The target is the CARD domain of rat caspase-1, the module that recruits this inflammatory protease to inflammasomes. The site is a mostly helical surface where exposed nonpolar side chains lie among charged ones.

Target sequence: MADKVLRAKRKQFINSVSVGTINGLLDELLEKRVLNQEEMDTIKLANITVMEKARDLCDHVTKKGPRASQMFITYICNEDCYLAEILELQS

The starting design is a three-helix minibinder of 82 residues: SRRRREERRAREFMRENRELVEEFLSVRANPNGDSRKARRLFNEIKRRALEDYRFTRGEYSALLAVLLRDLERRKRELAARQ

This is the structural model for those sequences.
């Protein structure tokens, strides 16, 4: 289940993600309606650092369940192959 | 329109709570700012909007959009001076 995978990779994601990938994830997840605008604005307003945004975003998506978590993972695999390799998401 | 009314109410809130809003934006715009303080100030803005002003979801959403726009403008202005 993708939410279980995301929970297992949480620490590595937070420590490895770039600001570019965070911004891309936020935009993608809003477009796919995994996040609404209020949730996205809250993440951006409440968190100063990339790591804080990553933590907040990852936790939000994980709580939304396996479909949301799969969309998160799919974006990383498609758009940030370096991070996908670090997280061991591409076999 | 409803969106214009919501934004006007958000701007009114920001004017009436100027000290809190300015402190939040100042702390939040600083890349070395105190993260705990920024979150505390954000939570108080949220509390006042939802509890004291009884903002609807649309009004609160408009407030967040205005705050974020102002934050990004302030961050750009700071970056231009460096």
């Amino acid at each position: 289940m993708a939410d279980k995978v995301l929970r297992a990779k949480r620490k590595q994601f937070i420590n490895s993600v770039s600001v570019g990938t965070i911004n891309g994830l936020l935009d993608e997840l809003l477009e796919k309606r995994v996040l609404n605008q209020e949730e996205m604005d809250t993440i951006k307003l409440a968190n100063i650092t990339v790591m804080e945004k990553a933590r907040d975003l990852c936790d939000h998506v994980t709580k939304k369940g396996p479909r949301a978590s799969q969309m998160f993972i799919t974006y990383i695999c498609n758009e940030d192959c370096y991070l996908a390799e670090i997280l061991e998401l591409q076999s | 329109s409803r969106r214009r009314r919501e934004e006007r109410r958000a701007r009114e809130f920001m004017r009436e709570n100027r000290e809190l809003v300015e402190e939040f934006l100042s702390v939040r715009a600083n890349p070395n700012g105190d993260s705990r303080k920024a979150r505390r100030l954000f939570n108080e803005i949220k509390r006042r909007a939802l509890e004291d002003y009884r903002f609807t979801r649309g009004e609160y959403s408009a407030l967040l959009a205005v705050l974020l726009r102002d934050l990004e403008r302030r961050k750009r202005e700071l970056a231009a001076r460096q």

On the target, Leu45, Ala46 and Ile48 form the nonpolar patch, bordered by acidic Glu38, Asp41 and Glu52 and basic Lys44, Lys53 and Arg55. All structures and outcomes here are computed from models of the interface, not measured.

What's the verdict on changing the binder's Ser35 to Leu and Arg57 to Asn? Ser35, in helix 2, hydrogen-bonds to target Glu52, while Arg57, in helix 3, grazes target Glu38. Unfavourable, with much weaker predicted binding. The mutant has no reliable pose. Losing the serine's hydrogen bond may contribute, but the two changes cannot be separated.

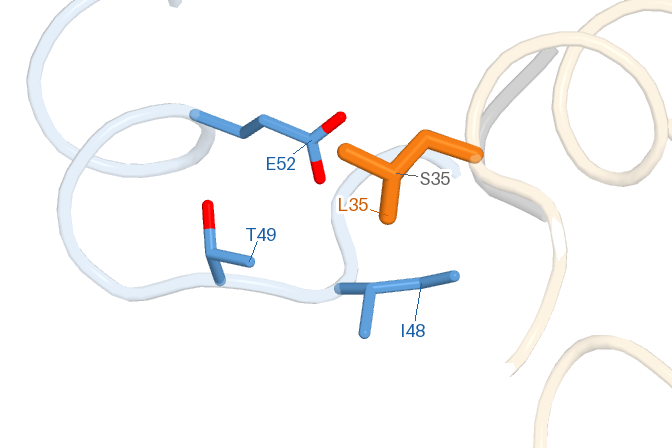
Ser35 to Leu beside target Ile48, Thr49 and Glu52, with the old side chain gray, the new one orange and target residues blue. These views use one predicted model apiece and draw its polar contacts as dashes; only those that persist from model to model count as bonds in the text.

Is complex formation favoured by Arg4 to Glu, Arg28 to Met and Asp70 to Glu? Only Arg28, in helix 1, has steady contacts: it hydrogen-bonds to the target backbone at Lys44, Leu45 and Asn47, rests on Ile48 and lies near Lys53. Strongly favoured in the prediction, and this mutant becomes the working design. Met28 packs against target Leu45 and Ile48, binder Ala38 reaches Ile48, and binder Arg39 hydrogen-bonds to the backbone of Ala46. Methionine plausibly suits the nonpolar patch and relieves repulsion from Lys53, though the other changes may contribute.

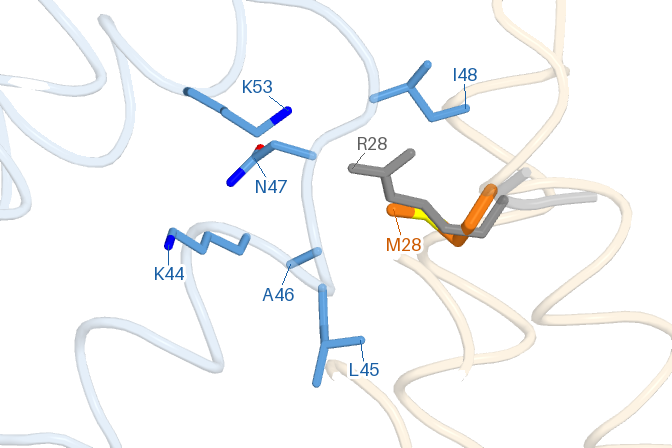
Arg28 to Met, with target Lys44 through Ile48 and Lys53.

How would you judge Arg39 to Ser with Leu67 to Phe? Arg39, in helix 2, hydrogen-bonds to target Ala46 and Asn47 and pairs with Glu52; Leu67, in helix 3, touches target Leu45. Unfavourable; predicted binding falls steeply. No dependable pose emerges, perhaps because serine is too short for those polar links or phenylalanine crowds Leu45.

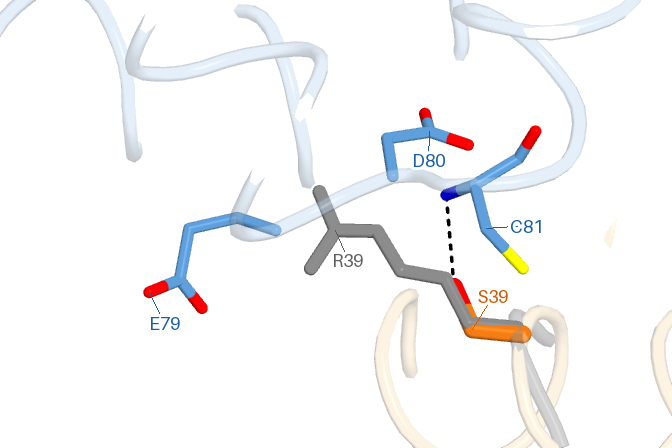
Arg39 to Ser, with the earlier binder overlaid on the mutant's pose and target Glu79, Asp80 and Cys81 drawn.

What's the verdict on Pro31 to Tyr, Ser35 to Arg and Arg39 to Asn? Loop residue Pro31 brushes target Ile48, and the other two both engage target Glu52. Unfavourable, with far weaker modelled binding. The binder sits differently, with Tyr31 on target Val19 and Val50, Arg35 pairing with Glu79, and Asn39 against Cys81. The lost links to Glu52 may have helped set the original orientation.

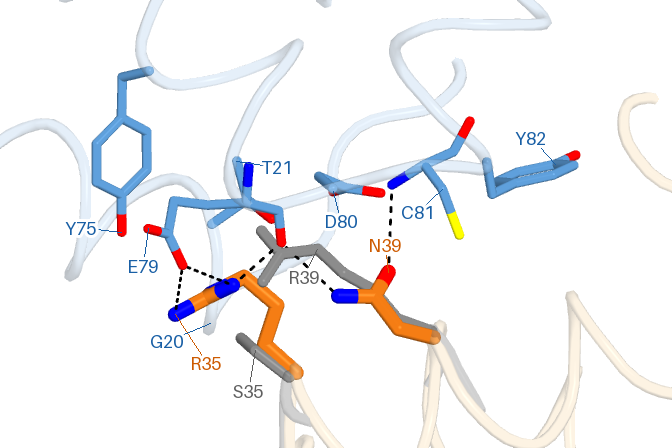
Arg39 to Asn and Ser35 to Arg, with the earlier binder overlaid on the mutant's pose near target Thr21, Glu79 and Cys81.

Do Met28 to Arg and Asp52 to Glu favour the complex? Met28 covers target Leu45 and Ile48, while binder Asp52 has no stable contact. The complex is predicted to be strongly disfavoured. Arg28 regains its backbone hydrogen bonds but again approaches target Lys53, and binder Ala38, Arg39 and Arg57 each lose a contact. Those hydrogen bonds apparently do not repay the cost of a positive charge here.

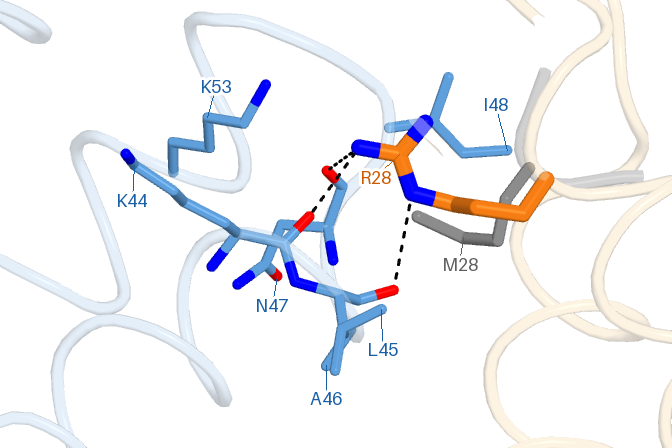
Met28 to Arg beside target Leu45, Ile48 and Lys53.

What verdict would you give Gly33 to Ile, Ser35 to His and Leu67 to Phe? Gly33, in a loop, skims target Ile48; Ser35 bonds to target Glu52, and Leu67 meets Leu45. Unfavourable; expected binding drops sharply. The binder cannot be placed with confidence. All three replacements are bulkier, so crowding is possible, but none can be singled out.

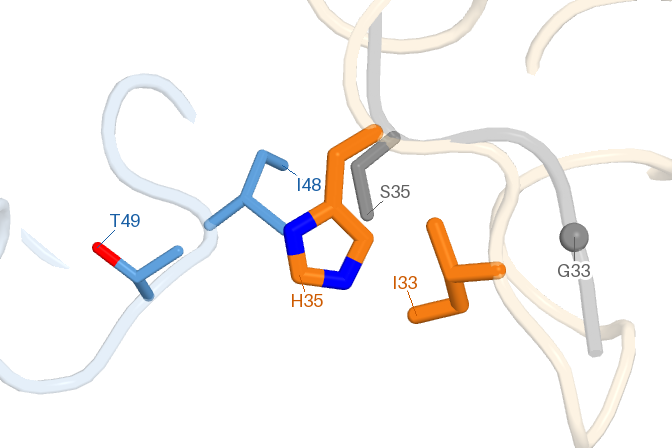
Ser35 to His and Gly33 to Ile, with the earlier binder overlaid on the mutant's pose near target Ile48 and Thr49.

What's the verdict on Phe24 to Leu and Glu72 to Gln? Phe24, in helix 1, rests on target Leu45, and Glu72 has no steady partner. Unfavourable, with weaker predicted binding. Leu24 hardly reaches Leu45, and binder Leu68 loses target Asp41, although Met28 and Phe42 gain contacts. Position 24 seems to need the reach of an aromatic ring.

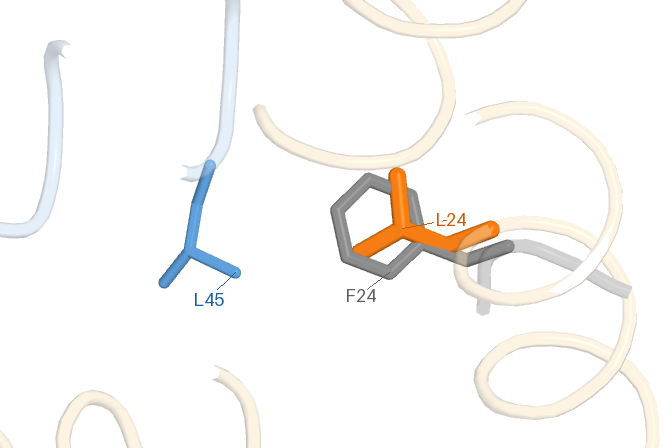
Phe24 to Leu beside target Leu45.

Is complex formation favoured or disfavoured by Ser26 to Arg and Ser61 to Arg? Ser26 makes no lasting contact, while Ser61, in helix 3, hydrogen-bonds to target Glu38. Slightly favoured in the model, so both changes join the working design. Arg61 lies against Glu38, and Arg26 stays unengaged. A positive side chain at this acidic edge may explain the small gain.

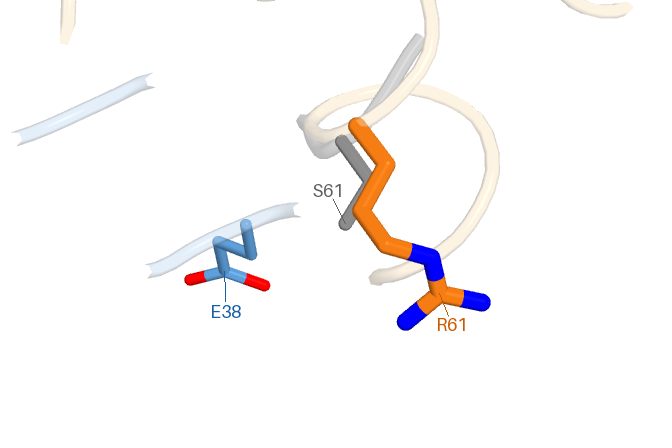
Ser61 to Arg beside target Glu38.

How would you rate Glu12 to Arg, Lys37 to Leu and Thr56 to Ser? They lie in helix 1, helix 2 and a loop, none steadily touching the target. Neutral; predicted binding is about flat, and the working design stands. The replacements also make no steady contact, which probably explains the result, though binder Arg39 now leans on target Ala46.

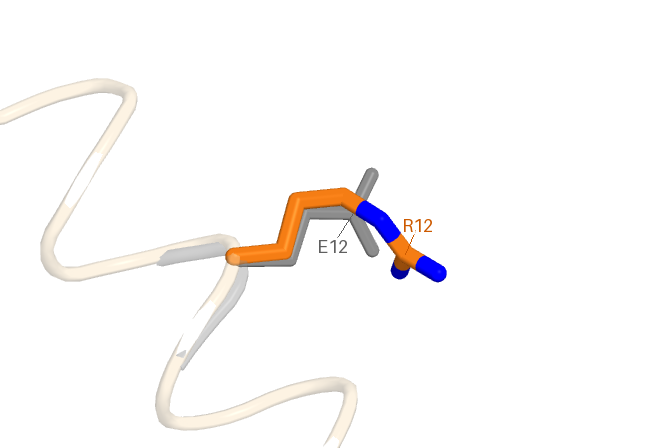
Glu12 to Arg, with no target residue near enough to draw.

What's the verdict on Arg61 to Thr and Ala62 to Ile? Arg61 lies against target Glu38, and its neighbour has no regular contact. Neutral. Computed binding is essentially unchanged, and neither change is kept. Thr61 only brushes target Gln37, Glu38 and Asp41, suggesting that position 61 makes a modest contribution.

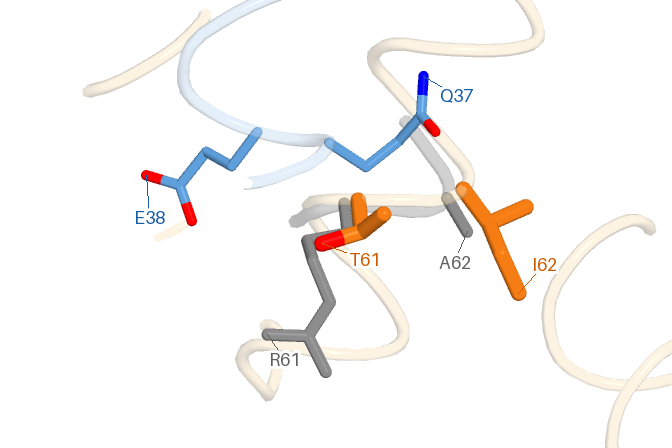
Arg61 to Thr and Ala62 to Ile beside target Gln37 and Glu38.

Is the complex favoured by Met28 to Arg, Ser35 to Ala and Arg61 to Ser? These residues meet the target's nonpolar patch, Glu52 and Glu38, respectively. Strongly disfavoured, by prediction. Arg28 again sits near target Lys53, Ala35 cannot hydrogen-bond to Glu52, and Ser61 scarcely reaches Glu38. Each could contribute to the loss.

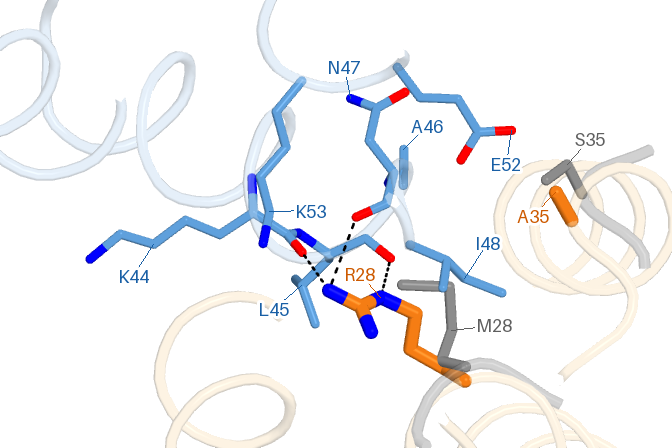
Met28 to Arg and Ser35 to Ala, with target Leu45, Ile48, Glu52 and Lys53.

What verdict would you give Met28 to Arg, Lys46 to Arg and Arg69 to Glu? Only Met28 holds steady contacts, with target Leu45 and Ile48. Unfavourable; modelled binding goes far down, even though binder Arg39 gains a salt bridge to target Glu52. Arg46 grazes target Thr42, and Arg28 returns beside Lys53. Arg28 fares badly with different companions, making it the likely cause.

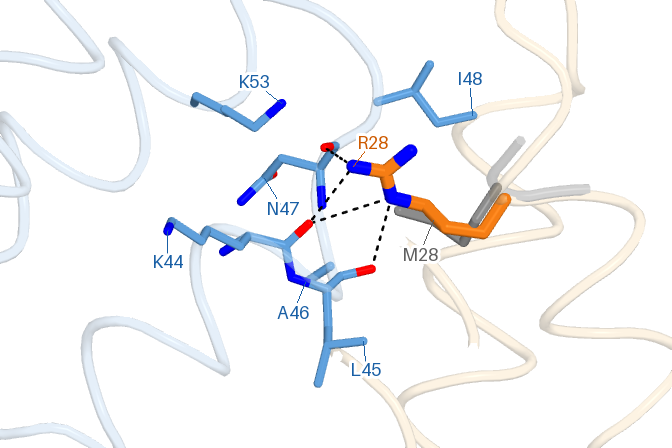
Met28 to Arg, with target Lys44 through Ile48 and Lys53.

What's the verdict on Phe42 to Tyr and Ala65 to Glu? Phe42, in helix 2, presses on target Thr42 and Leu45, while Ala65, in helix 3, just reaches target Asp41. Unfavourable, with weaker expected binding. Tyr42 keeps that packing and adds a hydrogen bond to Thr42, but Glu65 puts a negative charge beside Asp41, and binder Arg61 and Leu64 lose their packing against Glu38. Repulsion is a plausible cause, though the tyrosine is not tested alone.

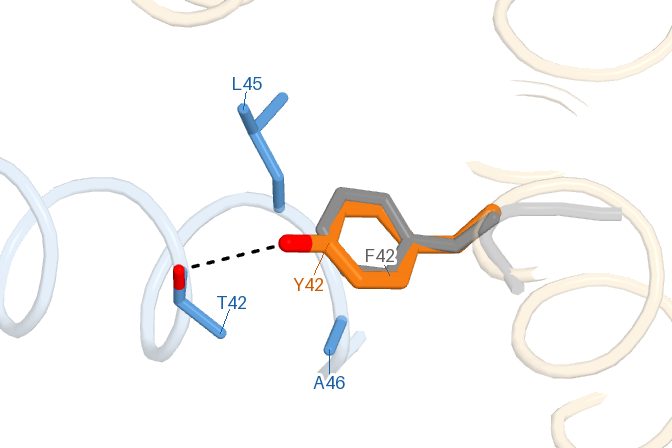
Phe42 to Tyr beside target Thr42, Leu45 and Ala46.

Do Met28 to Ala and Arg69 to Pro favour complex formation? Met28 spans target Leu45 and Ile48; Arg69, in helix 3, has no stable target partner. Formation is predicted to be disfavoured. Ala28 makes only glancing contact with Ile48, suggesting that this position needs bulk as well as neutrality. Proline may also distort helix 3, where Leu64 loses target Glu38 and Leu71 picks up Leu45.

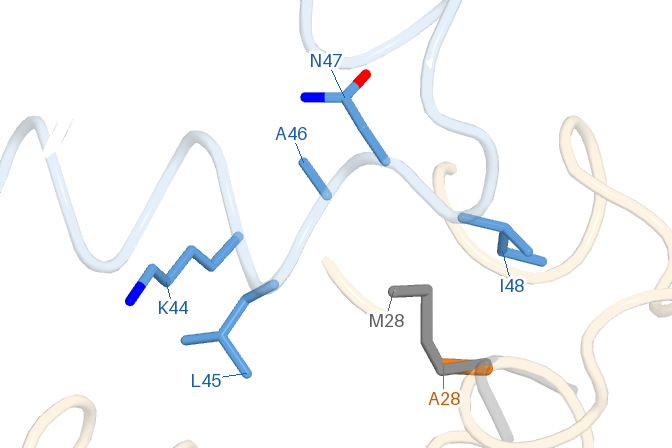
Met28 to Ala beside target Lys44 through Ile48.

How would you judge Phe24 to Tyr with Arg69 to Glu? Phe24 sits on target Leu45, and Arg69 has no steady contact. Favourable; predicted binding rises slightly, and both changes enter the working design. Tyr24 keeps the packing and hydrogen-bonds to the backbone of Leu45. That bond may account for the gain, although Glu69 could contribute, and binder Arg39 now lies near the like charge of target Arg55.

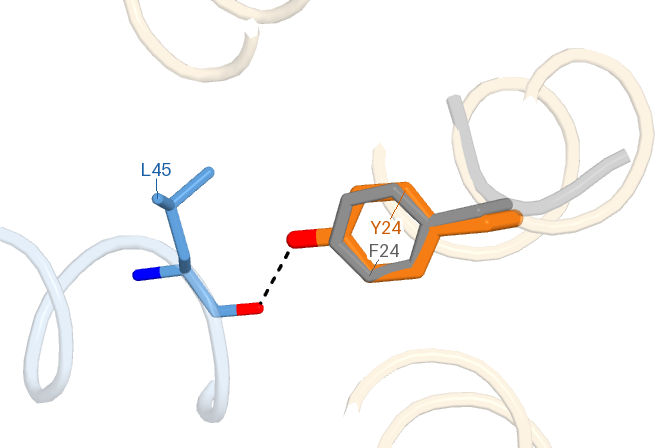
Phe24 to Tyr beside target Leu45.

What's the verdict on Asn30 to Met and Pro31 to Leu, at two loop positions that lightly touch target Ile48? Neutral. Predicted binding hardly moves, and the working design stays as it is. Neither replacement makes steady contact, so those light touches appear dispensable.

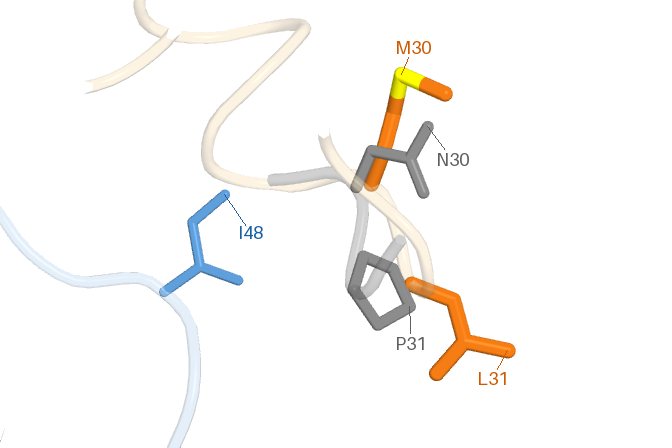
Pro31 to Leu and Asn30 to Met, with target Ile48.

The best design carries Arg4 to Glu, Phe24 to Tyr, Ser26 to Arg, Arg28 to Met, Ser61 to Arg, Arg69 to Glu and Asp70 to Glu. Its interface is confidently modelled, and it is predicted to bind far better than the starting design.

Final sequence: SRREREERRAREFMRENRELVEEYLRVMANPNGDSRKARRLFNEIKRRALEDYRFTRGEYRALLAVLLEELERRKRELAARQ

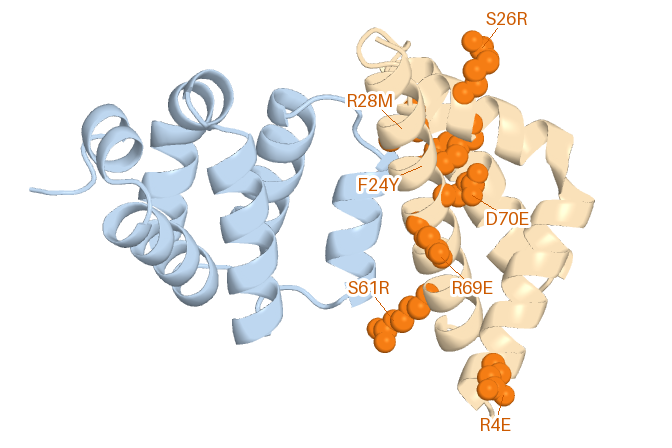
The final complex, with the target pale blue, the binder pale orange and side chains that differ from the start as orange spheres.

The predictions favour a binder that surrounds target Leu45 and Ile48 with nonpolar side chains: methionine at 28, aromatic rings at 24 and 42, alanine at 38 and leucines at 64, 67 and 68. Tyrosine at 24 may add a little through its backbone hydrogen bond. Around this core they favour polar partners, with Ser35 bonding to target Glu52, Arg39 to Asn47, and Arg57 and the more replaceable Arg61 pairing with Glu38. Although the changes come in groups, the predictions argue against arginine or a tiny side chain at 28, a shorter one at 24, an acid beside target Asp41, and giving up the polar links at 35 and 39.